# Side-chain chemistry of a minibinder against a bacterial DUF2241 protein

The site on this bacterial DUF2241 domain-containing protein posed a mixed chemical problem. A strand with backbone groups available for hydrogen bonding lay beside a helix, and nonpolar side chains were interspersed with charges of both signs. All structures and binding outcomes described here were computed, and none was checked by experiment.

Target sequence: MSGETDLKTLMQTMTARLDASVYVFATLVSDTIPADITPRMMFEENEGTTYILKQSDAKRHNLPHEFPCKMITLDVHSSLEAVGFIAQISGALAEEGMGVNPVSGFYHDHLFVPLGKEADAMRILAQLSEPQI

Starting minibinder, 72 residues: GLTIGVEKADYSSVSPEDRARLEALADRLRRGDLSASQAVDVISALYALERDIEERTGGAAQPYTRITLRNN

The predicted pose of the binder on its target:
């Protein structure tokens, strides 16, 4: 099943959810992730496996971690083949000096923005949905 | 235009004093009468307070606020 590819439609119908939790990036080389953790993302790299998981989980298990961040889910079904959607959003955030780590899931794109910048990110998303004239 | 609001909040794990502070901020967002800059200030204050509560309680309190951006 394919998602929406039209950039104008995506921008005009976009809603977003700012998740309540604080997330972090963690990497583990030889250990399995603790069984009571459900990560948001797992990606195997040559140096180890990268996870995005809750900061509270990382602290509880004393896992080394970086980049405290907040997750924003773009509440539209964007196609994995969509051209320009996440690039335009990431570009707008970068123009405001914000680094972002996008993750494109099967149904939605998710943005992991620096902790403390999440309100600005939501403002920028609101501005992107406004008519451009 | 798009409106910032509170989709879900759970403050059952925090002290009554801290809960009142969180609810006051969340209610400002719920009313929906804030300018964009005012909403940013309120969201920032809300999450800064949540972070402070978590740090002061060593993680025993876990306030929860999910914020939405929706078309009207």
């Amino acid at each position: 099943m394919s998602g929406e590819t039209d950039l104008k439609t995506l921008m005009q119908t976009m809603t977003a959810r700012l998740d309540a939790s604080v997330y972090v990036f963690a990497t583990l080389v030889s250990d399995t992730i603790p069984a009571d953790i459900t990560p948001r993302m797992m990606f195997e790299e040559n140096e180890g496996t990268t996870y995005i998981l809750k900061q509270s989980d990382a602290k509880r298990h004393n896992l080394p971690h970086e980049f405290p961040c907040k997750m924003i889910t773009l509440d539209v079904h964007s196609s994995l083949e969509a051209v320009g959607f996440i690039a335009q959003i990431s570009g707008a955030l970068a123009e405001e000096g914000m680094g972002v780590n996008p993750v494109s899931g099967f149904y939605h794109d998710h943005l992991f923005v620096p902790l403390g910048k999440e309100a600005d990110a939501m403002r920028i998303l609101a501005q992107l949905s406004e008519p451009q004239i | 235009g798009l409106t910032i609001g509170v989709e879900k909040a759970d403050y059952s794990s925090v002290s009554p004093e801290d809960r009142a502070r969180l609810e006051a901020l969340a209610d400002r967002l719920r009313r929906g009468d804030l300018s964009a800059s005012q909403a940013v200030d309120v969201i920032s204050a809300l999450y800064a307070l949540e972070r402070d509560i978590e740090e002061r309680t060593g993680g025993a309190a876990q306030p929860y606020t999910r914020i939405t951006l929706r078309n009207n």

The binder's second strand paired with the target's strand around Ala16 and Leu18. Its second helix lay against target residues including Leu18 and Ala119, while its first strand reached target Arg17, Ala126 and Ser129. Each trial was built on and compared with the reference, meaning the best design up to that point.

## Trial 1: L2P

L2P made the modelled interaction much stronger. In the binder's first strand, Leu2 had rested against target Ala126 and Ser129; proline kept Ala126 and reached Glu130. Binder Ile4 also gained contact with target Met122, so the more rigid residue may have seated the strand better. This variant became the reference.

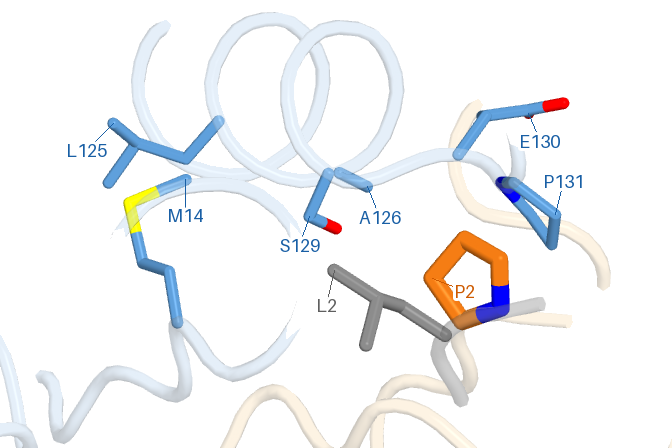
L2P, with the old side chain gray, the new one orange and target residues, including Ala126, Ser129 and Glu130, blue. Only one of the repeated predictions is pictured each time, with dashes for its possible hydrogen bonds; the text counts only contacts that most of the models share.

## Trial 2: P63V

P63V gave a far poorer predicted binder. Neither residue at this binder loop position touched the target consistently, so the contacts did not explain the loss. Proline may have helped shape the loop leading into the second strand.

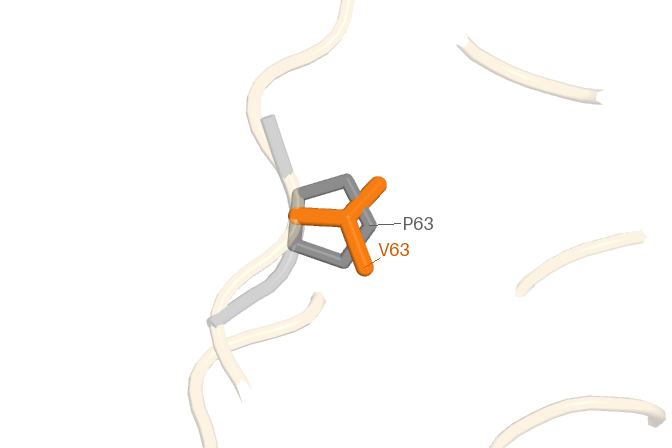
P63V, with no target residue near enough to be drawn.

## Trial 3: I43K

I43K underperformed by a wide margin in silico. Ile43, on the binder's second helix, had sat against target Ala119, and the lysine variant could not be placed reliably. Burying a charge against that nonpolar side chain was probably costly.

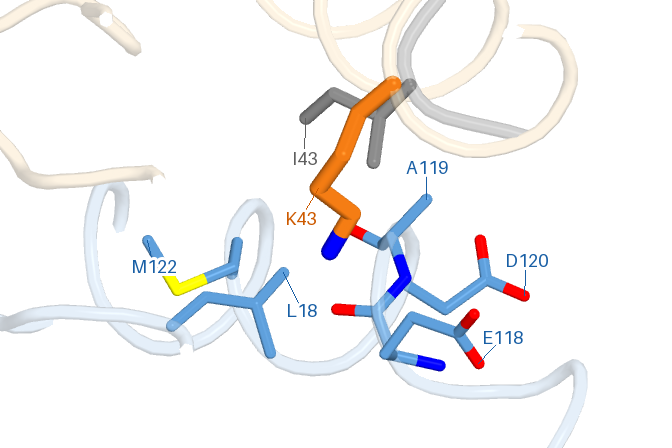
I43K laid onto the reference pose, near target Leu18, Ala119 and Met122.

## Trial 4: Y47F

The predicted effect of Y47F was strongly negative. From the binder's second helix, Tyr47 had touched target Leu18, Ala20, Lys70 and Glu118, and phenylalanine retained all but Ala20. The hydroxyl may have suited the charged neighbours, although no hydrogen bond was identified.

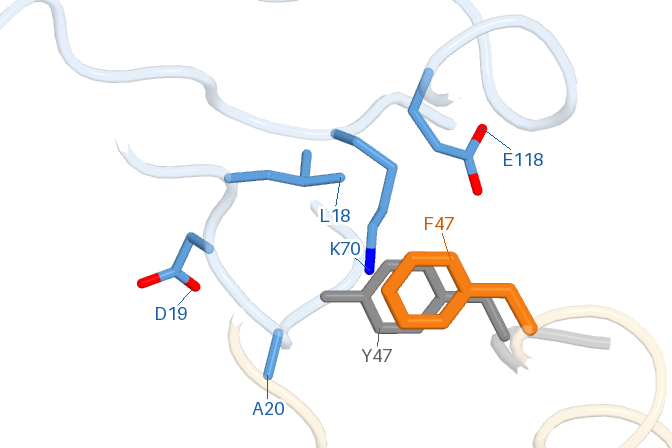
Y47F among target Leu18, Ala20, Lys70 and Glu118.

## Trial 5: Y47M and E54V

Together, Y47M and E54V weakened the modelled interaction. Of the tyrosine's target partners, methionine kept only Glu118. Farther along the binder helix, valine lost the glancing contact of Glu54 with target Ser56, and binder Val40 also came away from target Ala119. This trial alone could not separate the edits.

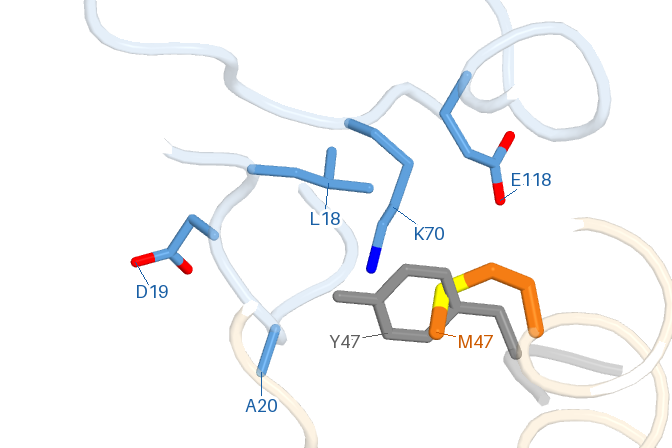
The Y47M edit of the pair, with target Leu18, Lys70 and Glu118.

## Trial 6: Y47M

Y47M alone also underperformed in silico. Methionine again reached only target Glu118, suggesting that a flexible chain could not cover the surface spanned by the ring. The contacts did not explain why it cost less than phenylalanine, which preserved more of them.

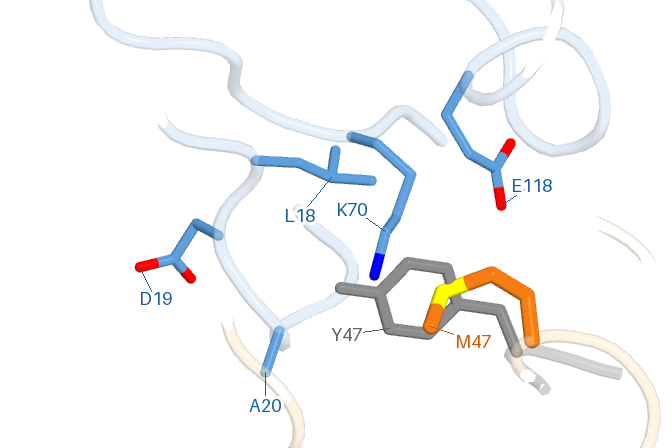
Y47M beside target Leu18, Ala20, Lys70 and Glu118.

## Trial 7: I43D

With I43D, the modelled interaction became much weaker. Where isoleucine had met target Ala119, aspartate left no dependable binding arrangement. Charges of both signs had now fared badly here, pointing to a need for nonpolar character.

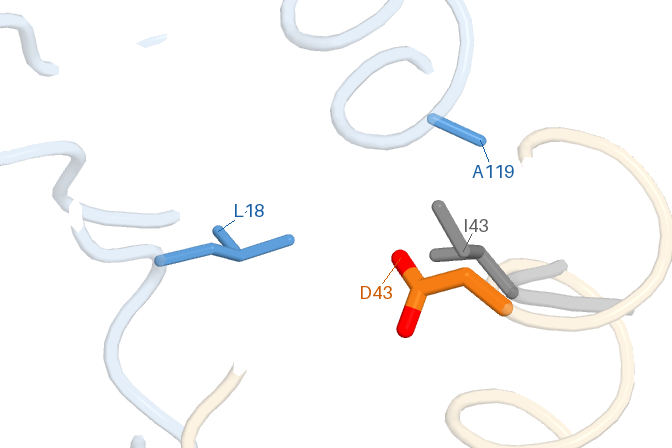
I43D superimposed on the reference pose, with target Leu18 and Ala119.

## Trial 8: L69F

L69F produced a poorer predicted binder. In the binder's second strand, phenylalanine preserved leucine's backbone hydrogen bond to target Ala16 and its contacts with Leu125 and Ala126, while spreading onto Met14, Thr15, Ala16 and Met122. However, binder Ile4 lost target Met122, so the larger ring may have displaced a useful neighbour.

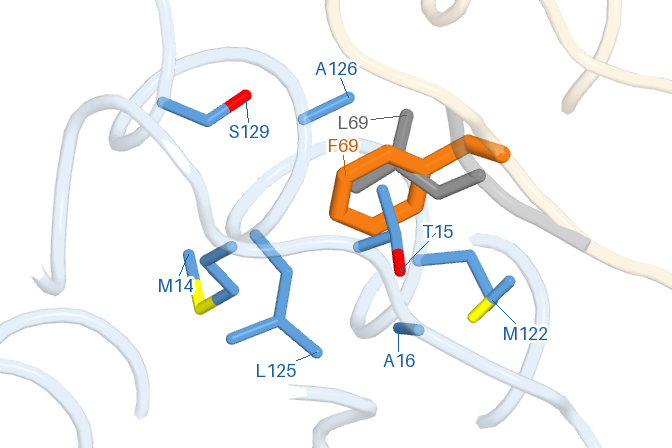
L69F among target Met14, Ala16, Met122, Leu125 and Ala126.

## Trial 9: G1Y and I67W

Combining G1Y with I67W had a large negative predicted effect. Binder Gly1 had made no lasting target contact, whereas Ile67, in the second strand, had leaned on target Leu18 and paired with its backbone. The variant had no reliable placement. Crowding by tryptophan was plausible, but neither edit was tested alone.

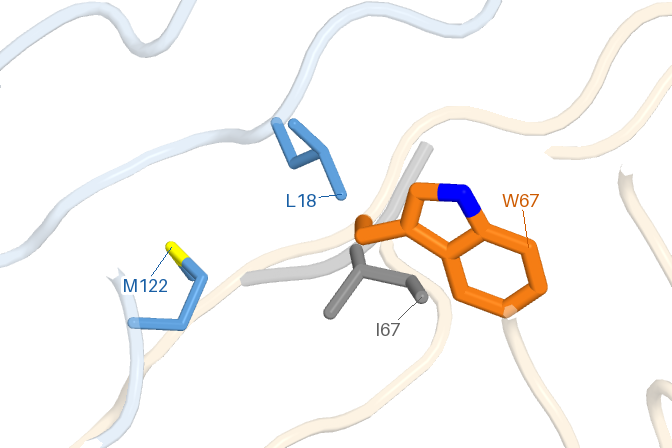
I67W next to target Leu18 and Met122.

## Trial 10: Y47A and R51E

The variant carrying Y47A and R51E greatly underperformed in silico, and its position on the target was uncertain. Alanine removed the broad ring of binder Tyr47. On the same helix, Arg51 had touched target Leu115 and formed a salt bridge with Glu118, which glutamate would be expected to repel. Either edit could have contributed.

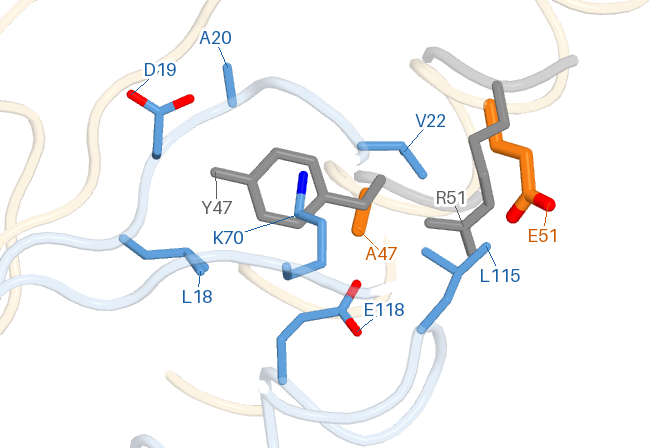
Y47A and R51E with target Leu18, Lys70, Leu115 and Glu118.

## Trial 11: I67R

I67R sharply weakened the modelled interaction. Isoleucine's fit against target Leu18 gave way to a poorly defined complex, probably because the long, charged arginine did not suit this nonpolar spot.

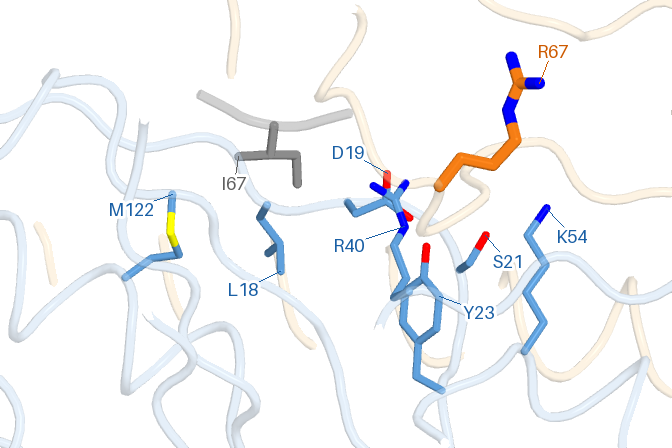
I67R overlaid on the reference pose, near target Leu18, Asp19 and Met122.

## Trial 12: I67P

I67P likewise made a much poorer predicted binder, with no convincing bound arrangement. Proline lacks an amide hydrogen and restricts the backbone, so it may have disrupted the pairing that isoleucine had made with target Leu18.

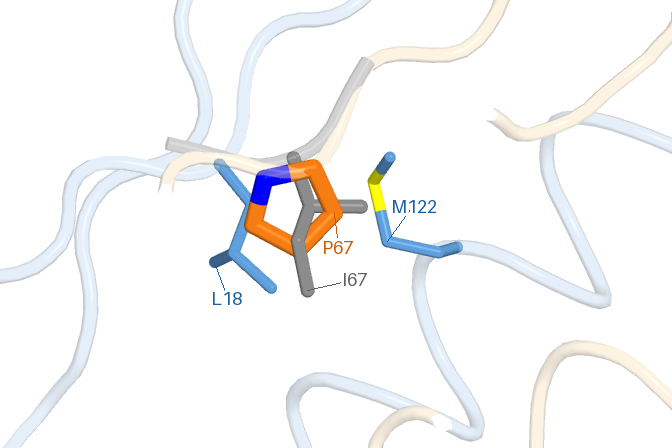
I67P beside target Leu18 and Met122.

## Trial 13: I67Q

For I67Q, the predicted effect was strongly negative, and the binder could not be positioned with confidence. Glutamine is uncharged and can form ordinary strand hydrogen bonds, which suggested that isoleucine's branched, nonpolar side chain against target Leu18 mattered in its own right.

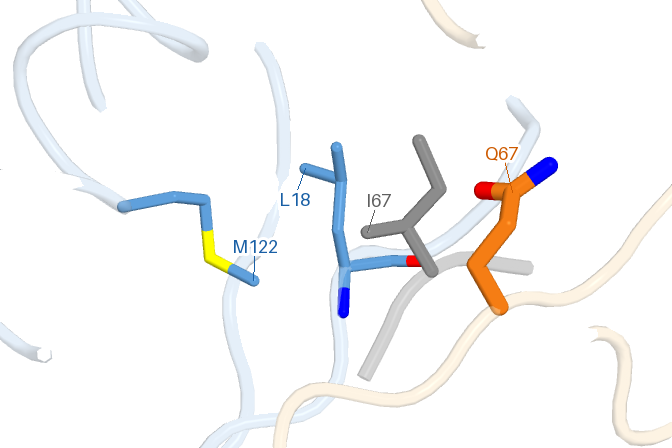
I67Q with target Leu18 and Met122.

## Trial 14: S37D

S37D left the modelled interaction essentially unchanged and was not kept. Ser37, on the binder's second helix, had only grazed target Arg123 and Gln127. Aspartate brushed Arg123 without forming a salt bridge, consistent with a peripheral position. Binder Arg66 also no longer lay close to target Arg17, with no net benefit.

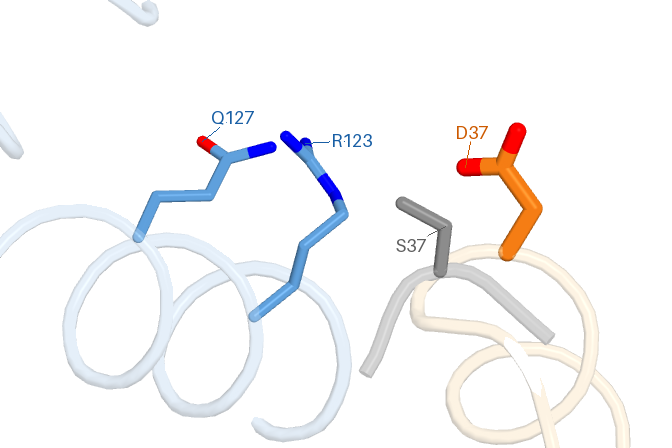
S37D near target Arg123 and Gln127.

## Trial 15: I43L and E50M

I43L with E50M underperformed the reference in silico. Leucine added target Leu18 and Met122 to the existing Ala119 contact, while methionine lost the faint contact of binder Glu50 with target Ala20. Binder Ala36 also left target Arg123, hinting that the second helix had shifted, though neither edit could be singled out.

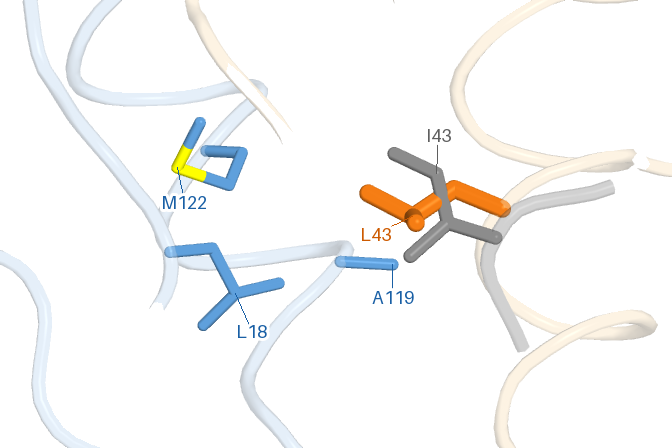
I43L facing target Leu18, Ala119 and Met122.

## Trial 16: I4S

The modelled interaction was far weaker after I4S. Serine lost the hold of binder Ile4 on target Met122, probably being too small and polar to cover it.

Elsewhere, binder Leu69 exchanged target Leu125 for Met122, and binder Thr68 and Asn71 gained target Arg17 and Ser129, respectively. Binder Ala36 left target Arg123, and binder Arg66 left target Arg17. These rearrangements did not compensate.

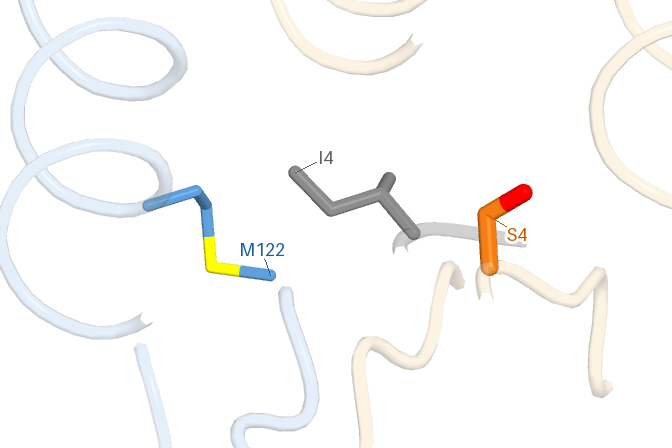
I4S beside target Met122.

## Trial 17: I43F

I43F yielded a far poorer predicted binder. The ring reached target Leu18 and Met122 as well as Ala119, but binder Ile4 lost target Met122 and binder Ala36 lost target Arg123. As with L69F, added bulk seemed to gain local contacts at its neighbours' expense.

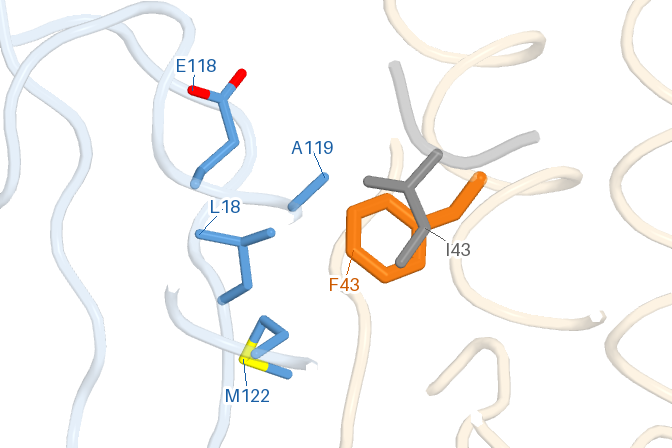
I43F among target Leu18, Glu118, Ala119 and Met122.

## Trial 18: R66E

R66E outperformed the reference in silico. On the binder's second strand, Arg66 had placed a positive charge against target Arg17. Glutamate formed a salt bridge there instead, which apparently outweighed its proximity to the negative target Asp19. The edit joined L2P in the reference.

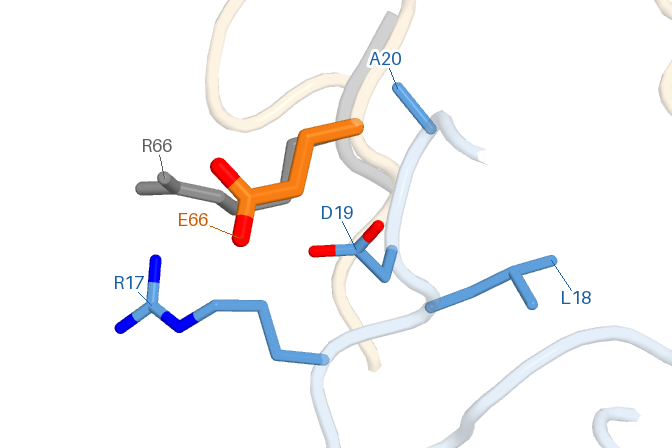
R66E near target Arg17 and Asp19.

## Trial 19: V40A and T68V

The predicted effect of V40A with T68V was positive, and both were kept. On the binder's second helix, alanine retained valine's contact with target Ala119 but gave up Arg123. In the second strand, binder Thr68 had hydrogen-bonded to the backbone of target Ala16, whereas valine only skimmed target Thr15, Ala16, Arg17 and Met122.

Binder Pro2 gained target Ser129, and binder Ile43 gained target Met122. A smaller helix residue and a less polar strand residue may have allowed a closer fit, but their contributions were not separated.

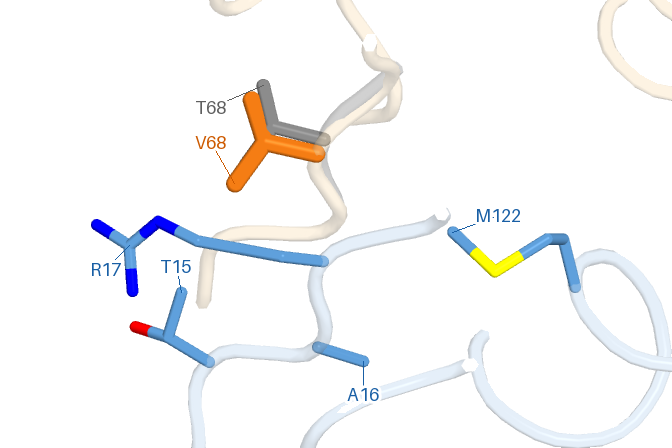
T68V with target Thr15, Ala16, Arg17 and Met122.

## The design with L2P, V40A, R66E and T68V

The best design of the series carried these four edits and was a far better predicted binder than the start.

Final sequence: GPTIGVEKADYSSVSPEDRARLEALADRLRRGDLSASQAADVISALYALERDIEERTGGAAQPYTEIVLRNN

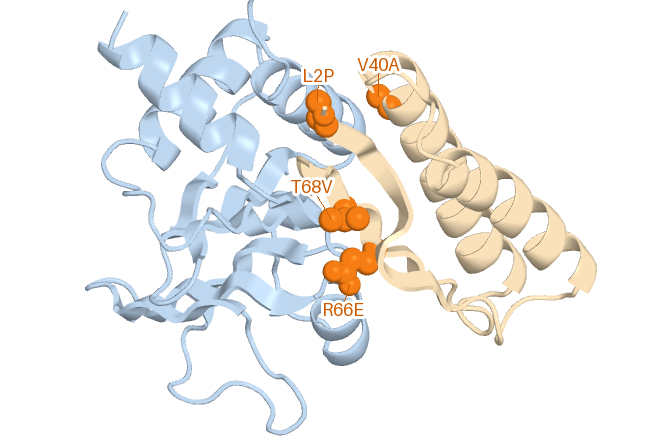
The whole final complex, with the target pale blue, the binder pale orange and side chains that differ from the start as orange spheres.

## What the predictions favored at this site

The predictions favored a paired strand flanked by closely fitted nonpolar side chains. Binder Ile67 and Leu69 hydrogen-bonded to the backbones of target Leu18 and Ala16, and binder Asn71 added hydrogen bonds to target Ser129 and the backbones of Met11 and Met14. Isoleucine was preferred at binder positions 4, 43 and 67, which together covered target Met122, Ala119 and Leu18. Binder position 47 did best as tyrosine, spanning target Leu18, Lys70 and Glu118.

Around this core, the models favored proline at binder positions 2 and 63, and Ala40 together with Val68. Acidic residues suited target Arg17: binder Glu7 kept its salt bridge in the final model, although that of Glu66 was no longer evident. Binder Arg70 remained an untested like charge nearby.

The changes to avoid in the binder, by these predictions, were charge at position 43, polar residues or proline at 67, a small polar residue at 4, and replacement of Tyr47 or Pro63. Phenylalanine at 43 or 69 was also disfavored, touching more of the target while neighbouring contacts were lost.